User: What is the target, and where does the binder sit?

Reply: It is a DUF6756 family protein from an unclassified Paenibacillus, possibly just one domain of it. The binder, a nanobody, sits against several strands, neighbouring loops and the N-terminus.

User: Here is the target: MDSLSVRAEICASFVDKDYSKLRDIIQDEFIWFIAEDRYDKLWLYEGKTATILQVIPELCRLNEYYLISKKLHWLLCEDHHDMLHLSGQPIIDRWMRYESSNP

And the starting nanobody: EVQLVESGGGLVQAGGSLRLSCAASGFTFRVIARYWYRQAPGKEREWVAAISKDGSIDYADSVKGRFTISRDNSKNTVYLQMNSLKPEDTAVYYCNVFGVAGRLRLLLYWGQGTQVTVSS

Computed backbone of the complex, before any changes:
């Protein structure tokens, strides 16, 4: 991602699928949601963070997806190995604060 | 080969106007949105405006009411009309395209930039 801040990248396990953590970490009201399902179909949606996070657990056939800030300052990816990848200082800062508050 | 070429920059007095253009070619991917960013000397690049594929538009607070983003899909070009220019608008202005290709490959392409200088 050439235009995003990639000064830090975090890769962390997400096997517990704690989407409430994502609701705490993502403060943007609107984001991009970009996903590929197991049939290689591309999903592209611009919408409310709350709505997108409610839908993701219902889409159990996704291979991978990105959540991306509208201004391209950060991204989050859940890959097909149950790992979250975070890039961009704003999301990394919130992730680290969350981890410190919820050991 | 993807190319983005900005034009329309220059020197202008405070209160004046400029229109920037960003001509694009070579897209072989699904475009999500097109952006304008700017970078003043000694500062980080900052977002200015965006226009999505579906026509949704957004602006940075510092330029709302003064700048207008638009596009001409027949020429594959986006524009930034800049009115009521201030010395703090002095920067290199970059256009950008954000897109996606198969296997969820995110793509960012940047132009070379065009200088805008606003004198007081």
């Amino acid at each position: 991602m050439d235009s995003l801040s990639v000064r830090a990248e975090i890769c962390a396990s997400f096997v517990d699928k704690d989407y409430s953590k994502l609701r705490d970490i993502i403060q943007d009201e609107f984001i991009w949601f970009i996903a590929e399902d197991r049939y290689d179909k591309l999903w592209l949606y611009e919408g409310k963070t709350a709505t997108i996070l409610q839908v993701i657990p219902e889409l159990c056939r996704l291979n991978e997806y990105y959540l991306i800030s509208k201004k391209l300052h950060w991204l989050l990816c859940e890959d097909h190995h149950d790992m979250l990848h975070l890039s961009g200082q704003p999301i990394i800062d919130r992730w680290m604060r969350y981890e410190s508050s919820n050991p | 080969e993807v190319q983005l070429v900005e034009s329309g920059g220059g020197l202008v007095q405070a209160g004046g106007s400029l229109r920037l253009s960003c001509a694009a070619s070579g897209f072989t991917f699904r475009v999500i949105a097109r952006y304008w960013y700017r970078q003043a000397p000694g500062k980080e690049r900052e977002w200015v405006a965006a226009i999505s594929k579906d026509g949704s538009i957004d602006y940075a607070d510092s330029v709302k009411g003064r700048f207008t983003i638009s596009r001409d899909n027949s020429k594959n070009t986006v524009y930034l009309q800049m009115n009521s220019l201030k010395p703090e608008d002095t920067a290199v202005y970059y256009c950008n395209v954000f897109g996606v290709a198969g296997r969820l490959r995110l793509l960012l392409y940047w132009g070379q930039g065009t200088q805008v200088t606003v004198s007081s």

Reply: Numbering is sequential along each chain, with no antibody scheme. Every structure and outcome here is a computed prediction, untested by experiment.

User: The binder's Gly102, in CDR3, has no lasting target contact. What is your verdict on G102P?

Reply: Favourable; predicted binding goes up, making this the best design so far. Pro102 only grazes the target's Glu36, while the binder's Ile32 gains contact with target Ile34. Proline may help by stiffening the loop.

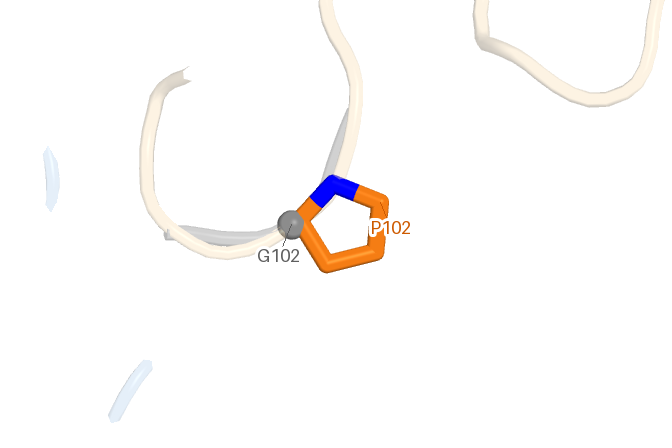
G102P, with the old side chain gray and the new one orange; target residues, blue in close-ups, are too distant to be drawn here. Only one of the repeated predictions is pictured each time, with dashes for its possible hydrogen bonds; the discussion ignores those that don't recur across predictions.

User: In CDR3, Leu106 rests on the target's Tyr66 and Ile68, and Leu108 on its Leu4. How would you classify L106V with L108R?

Reply: Detrimental to predicted affinity. Those contacts persist, and Arg108 adds a salt bridge to target Asp2. Smaller valine may fill its space less well, or arginine may suit the greasy surroundings poorly.

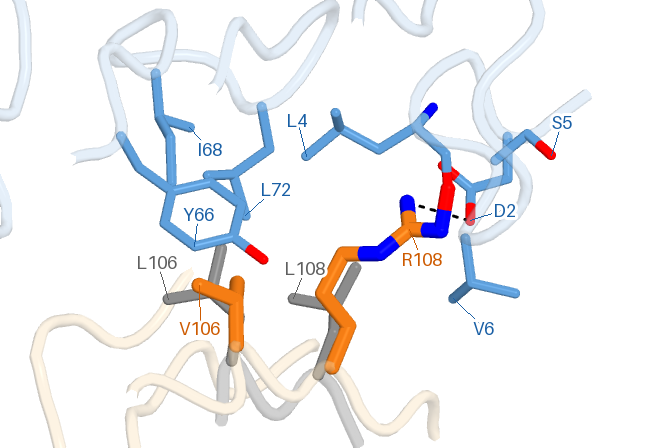
L106V and L108R with target Asp2, Leu4, Tyr66 and Ile68.

User: Leu104 in CDR3 lies against the target's Ile34, Ala35, Glu36, Glu64 and Tyr66. Is L104W favourable or unfavourable?

Reply: Strongly unfavourable, by prediction. The design has no reliable placement on the target, probably because tryptophan is too large for this closely surrounded spot.

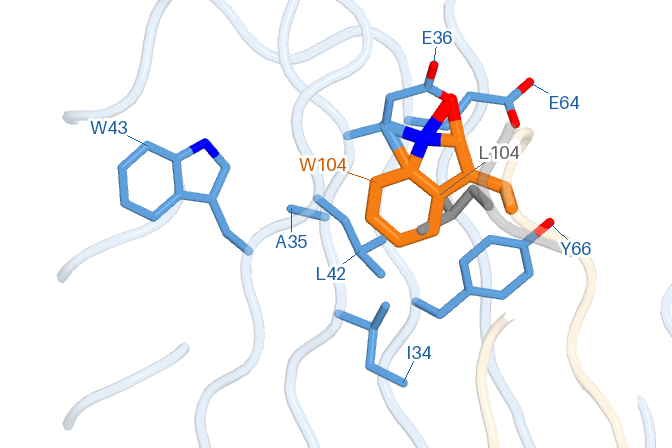
L104W with target Ile34, Ala35, Glu36, Glu64 and Tyr66.

User: The binder's Ile32, in CDR1, meets the target's Trp32, Ile34 and Leu44. Does I32W bind less well than the best design so far?

Reply: Yes, it is predicted to bind far less well, and its position becomes uncertain. The patch is hydrophobic, but seemingly lacks room for a double ring.

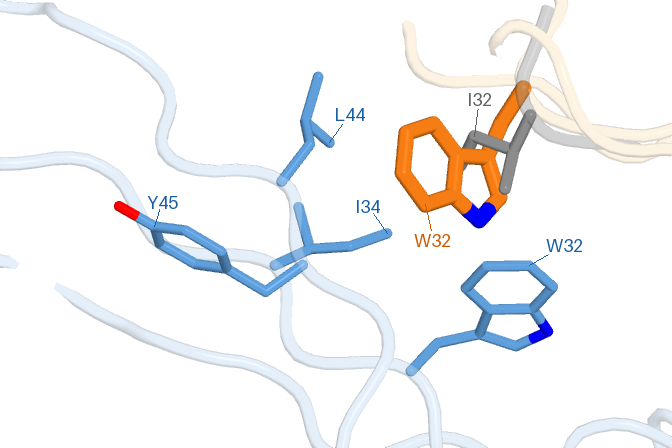
I32W with target Trp32, Ile34 and Leu44.

User: Next door, Ala33 touches the target's Trp32. How does A33F compare?

Reply: It probably underperforms by a wide margin, with no convincing modelled complex. Alanine's methyl likely permits a close approach that a phenyl ring blocks.

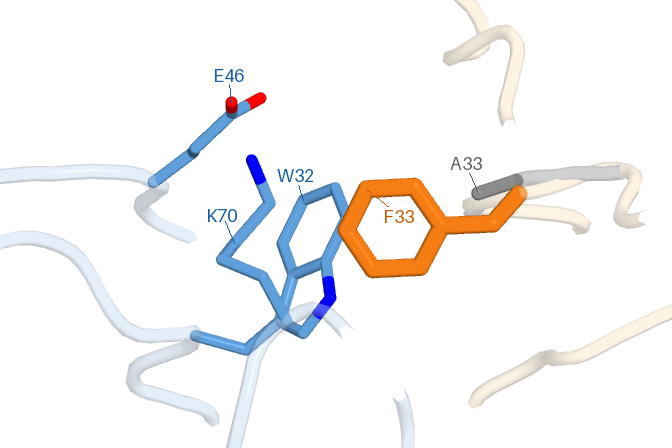
A33F laid onto the earlier design's pose, with target Trp32, Glu46 and Lys70.

User: Ser56 in CDR2 brushes the target's Glu46, while Phe98 in CDR3 contacts its Leu4, Trp32, Ile34, Ile68 and Leu72. Is S56Y with F98S a favourable change?

Reply: No, the prediction is unfavourable. The binder sits differently, with Tyr56 against target Leu42 and Trp43, and Ser98 just reaching Ile68 and Leu75. Losing a ring amid so many hydrophobic residues is a plausible cause, though the paired substitutions can't be separated.

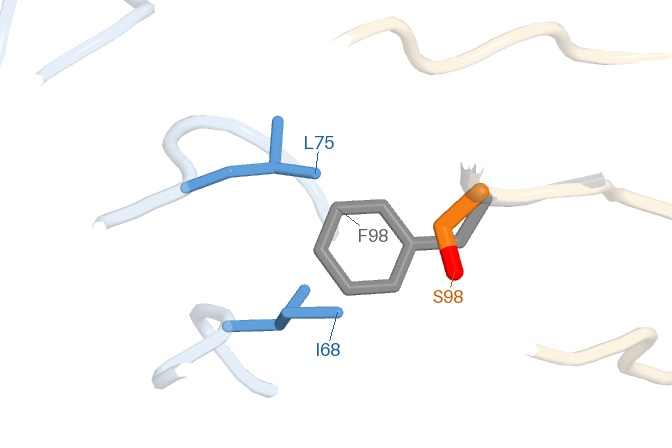
F98S, with the old binder laid onto the new pose, beside target Ile68 and Leu75.

User: Ser52 in CDR2 lies against the target's Trp32. What verdict does S52V get?

Reply: Unfavourable; predicted binding drops sharply, and no dependable arrangement emerges. Valine's branch may crowd the tryptophan, or serine's hydroxyl may support the loop's shape.

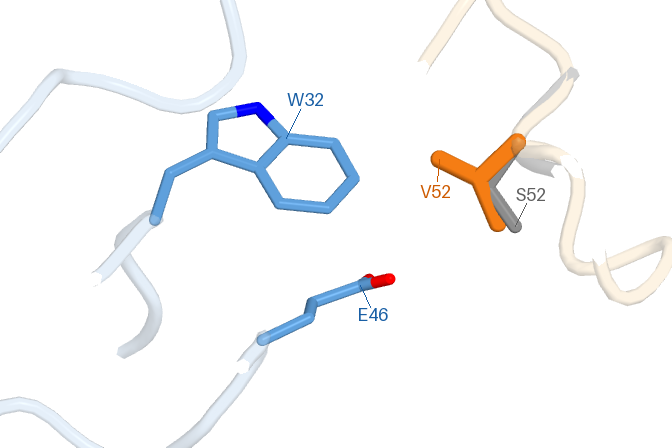
S52V laid onto the earlier design's pose, with target Trp32 and Glu46.

User: Back to the binder's Phe98 and its hydrophobic neighbours. Is F98R enhancing, neutral or detrimental?

Reply: Severely detrimental in the prediction, which cannot place the binder with confidence. Arginine would bury a charge among nonpolar side chains, a likely heavy cost.

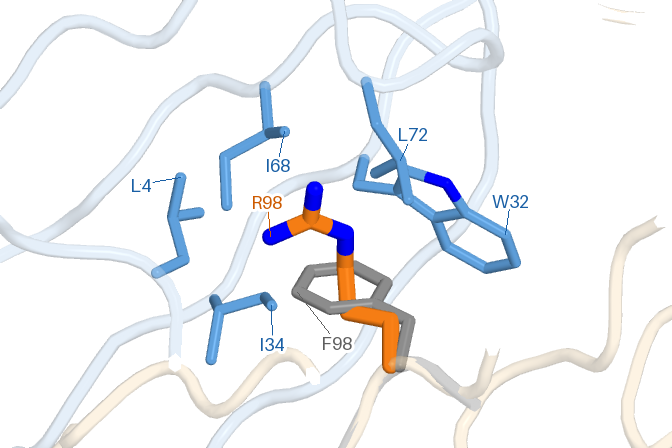
F98R laid onto the earlier design's pose, with target Leu4, Trp32, Ile34, Ile68 and Leu72.

User: The binder's Ile32 contacts target Trp32, Ile34 and Leu44, and its Leu108 contacts Leu4. Is I32L with L108I favourable or unfavourable?

Reply: Neither; predicted binding looks about the same, so neither substitution is kept. Leu32 holds Trp32 and Leu44 but loses Ile34, and Ile108 still meets Leu4. The binder's Tyr35 also loses its hydrogen bond to target Trp32. Preserving size and hydrophobicity seems enough here.

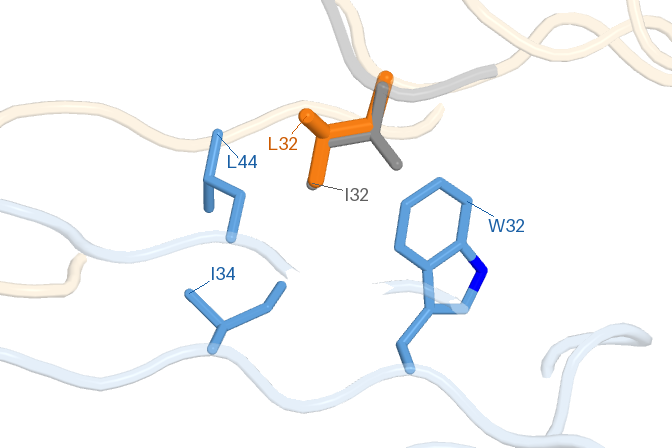
I32L with target Trp32, Ile34 and Leu44.

User: The binder's Ser56 only skims the target's Glu46. Does S56T bind less well?

Reply: No, about as well by prediction, and serine stays. Thr56 sits more fully against Glu46, and the binder's Leu106 picks up target Val6, without evident benefit. An extra methyl probably matters little at this polar edge.

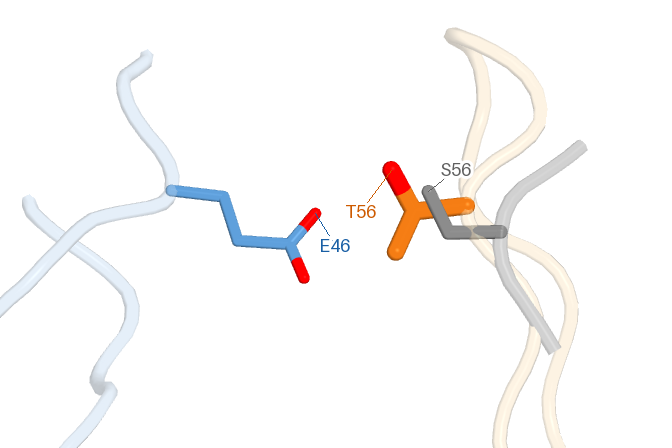
S56T with target Glu46.

User: The binder's Leu106 rests on target Tyr66 and Ile68. How does L106I compare with the best design so far?

Reply: It is predicted to outperform it and takes its place. Ile106 keeps both contacts and adds target Val6 and Ile34. Elsewhere, binder Leu104 reaches Tyr65, framework Glu44 meets Met1, and framework Arg45 hydrogen-bonds to Ser3. Isoleucine branches nearer the backbone, which may fit this hydrophobic surface better; valine shares that branching but is shorter.

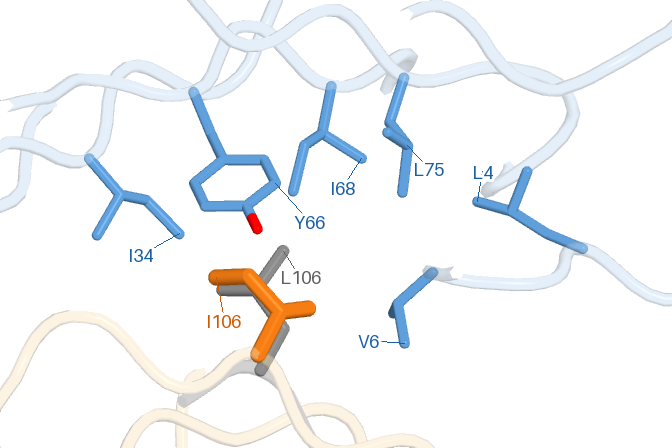
L106I with target Val6, Ile34, Tyr66 and Ile68.

User: Arg30 in CDR1 lightly touches the target's Leu42 and Leu44. Is R30H a favourable change?

Reply: It is predicted to be neutral and isn't carried forward. His30 settles against Leu42, while binder Arg45 gains target Asp2 and binder Glu44 loses Met1. This position seems peripheral.

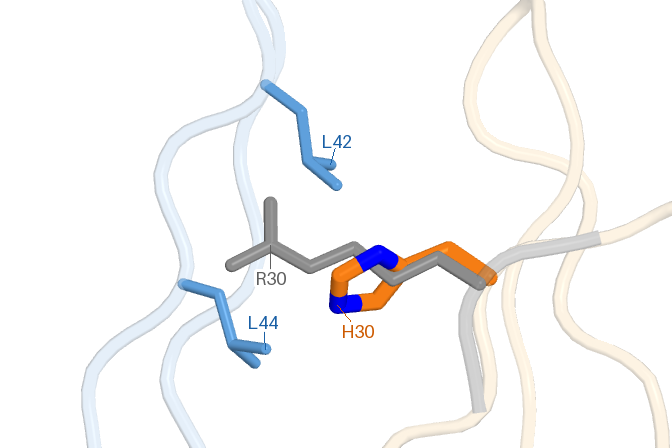
R30H with target Leu42 and Leu44.

User: The binder's Leu104 now touches target Ile34, Ala35, Glu36, Glu64, Tyr65 and Tyr66. Your verdict on L104G?

Reply: Unfavourable; predicted binding falls steeply. Gly104 makes backbone hydrogen bonds to Glu36 and Tyr66, and binder Ile106 reaches target Leu75, but the side-chain packing is gone, as are the framework contacts with Met1 and Ser3. With tryptophan also faring badly, this space appears to need a medium-sized side chain.

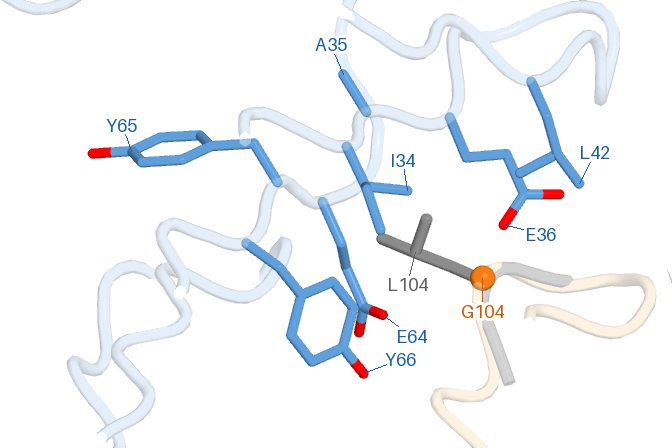
L104G with target Ile34, Ala35, Glu36, Glu64, Tyr65 and Tyr66.

User: The binder's Ile32 touches target Trp32, Ile34 and Leu44, while Lys53 in CDR2 has no persistent partner. How would you classify I32V with K53F?

Reply: Enhancing, by prediction, and this becomes the best design so far. Val32 keeps Trp32 and Leu44, Phe53 joins it against both, and binder Leu108 gains target Leu72. The ring may cover exposed hydrophobic surface while valine makes room, but neither substitution appears alone, so the credit belongs to the pair.

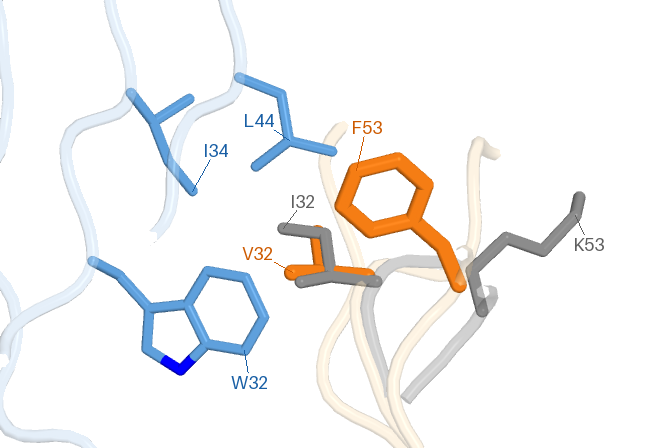
I32V and K53F with target Trp32, Ile34 and Leu44.

User: Binder Val32 meets target Trp32 and Leu44, and Ile106 meets Val6, Tyr66 and Ile68. Is V32I with I106L favourable or unfavourable?

Reply: Predicted to be unfavourable. Both residues keep the same partners, so the contacts don't explain it. The result agrees with the earlier preference for isoleucine at 106, though position 32 may contribute.

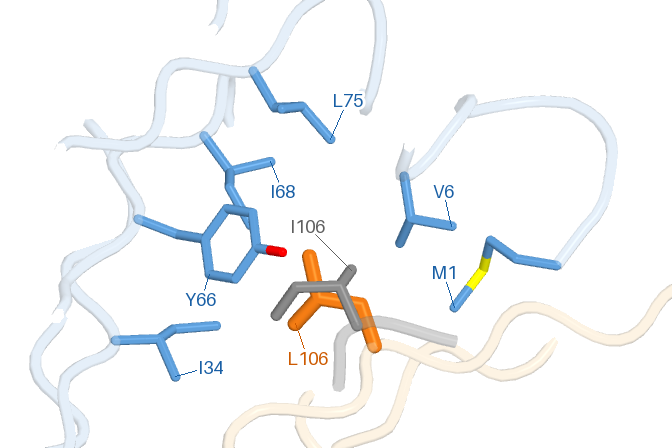
I106L with target Val6, Ile34, Tyr66 and Ile68.

User: Tyr35 in CDR1 hydrogen-bonds to the target's Trp32 and Lys70 backbone, and touches Leu72. Does Y35W, with V32I beside target Trp32 and Leu44, bind less well?

Reply: Yes, far less well by prediction, with no trustworthy placement. The previous design still docks with V32I, so suspicion falls on tryptophan, which is bulkier and lacks tyrosine's hydroxyl.

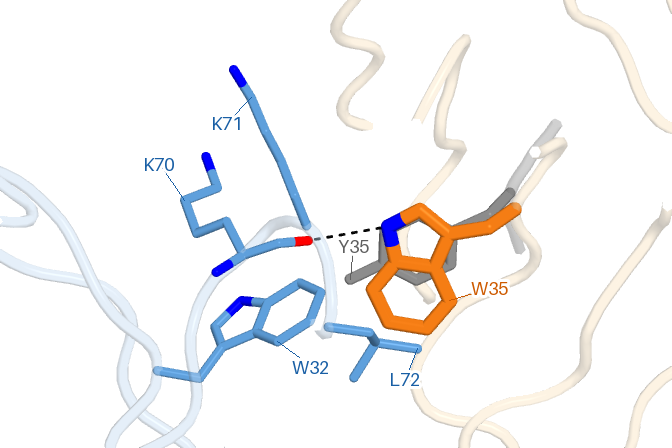
Y35W with target Trp32, Lys70, Lys71 and Leu72.

User: Asn96, at the base of CDR3, just reaches the target's Leu72. How does N96W compare?

Reply: It probably underperforms badly, and the modelled complex is unreliable. A light contact need not mean spare room: tryptophan may collide with the target or the binder's own neighbouring residues.

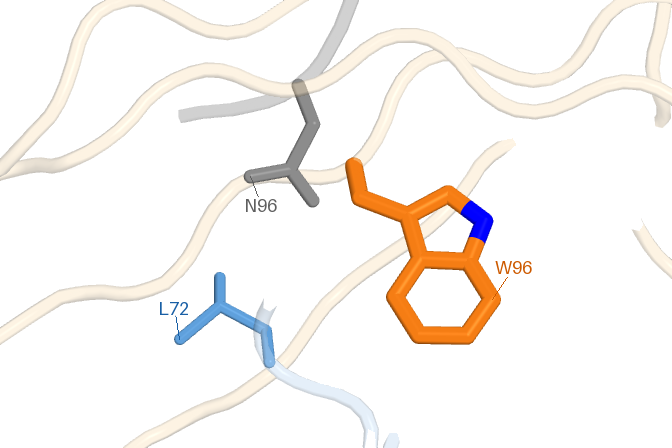
N96W with target Leu72.

User: The binder's Pro102 grazes target Glu36. Is P102R a favourable change?

Reply: No, it is predicted to be very unfavourable. Arg102 finds no stable partner, even with that glutamate nearby. Contacts hardly explain so large a drop, but proline beating both glycine and arginine suggests that loop shape matters.

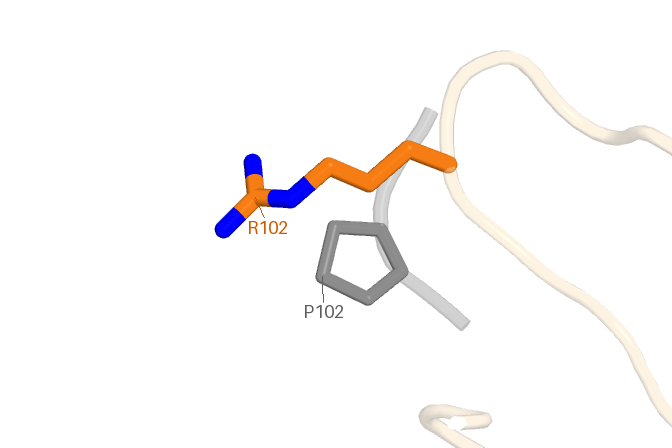
P102R, with no target residue near enough to be drawn.

User: Which design is best overall?

Reply: The one carrying I32V, K53F, G102P and L106I. It is predicted to bind far better than the start, with a confidently modelled interface.

Its sequence is: EVQLVESGGGLVQAGGSLRLSCAASGFTFRVVARYWYRQAPGKEREWVAAISFDGSIDYADSVKGRFTISRDNSKNTVYLQMNSLKPEDTAVYYCNVFGVAPRLRILLYWGQGTQVTVSS

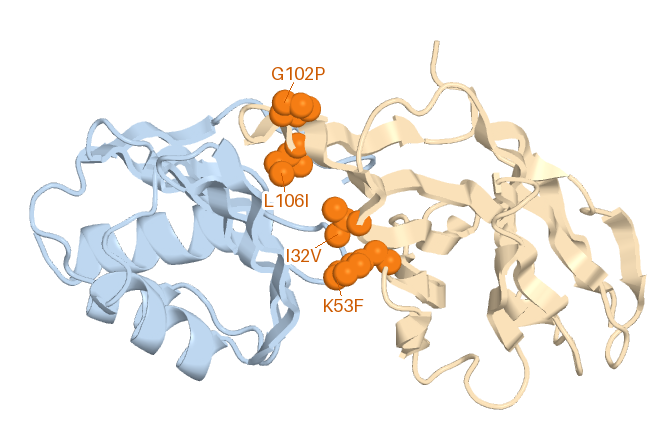
The final complex, with the target pale blue, the binder pale orange and side chains that differ from the start as orange spheres.

User: What does this target want from a binder?

Reply: The predictions favour closely fitted hydrophobic side chains. Around the target's Trp32 and Leu44, they favour binder Val32 paired with Phe53, and small residues at 33 and 52. Phe98 fills the cluster of target Trp32, Ile34, Ile68 and Leu72, while Tyr35 supplies hydrogen bonds. Framework Tyr37 and Trp47 meet target Lys71, though neither is varied here.

In CDR3, they favour proline at 102, leucine at 104 between target Ile34 and Tyr66, isoleucine at 106 against Val6, Tyr66 and Ile68, and an aliphatic residue at 108 beside Leu4. Binder positions 30 and 56 tolerate the modest changes tried.

They argue against large rings at binder positions 32, 33, 96 and 104, tryptophan at 35, valine at 52, arginine at 98 or 102, and stripping the side chain from 104. A new salt bridge or hydrogen bond is no guarantee of better predicted binding; fit appears to matter more.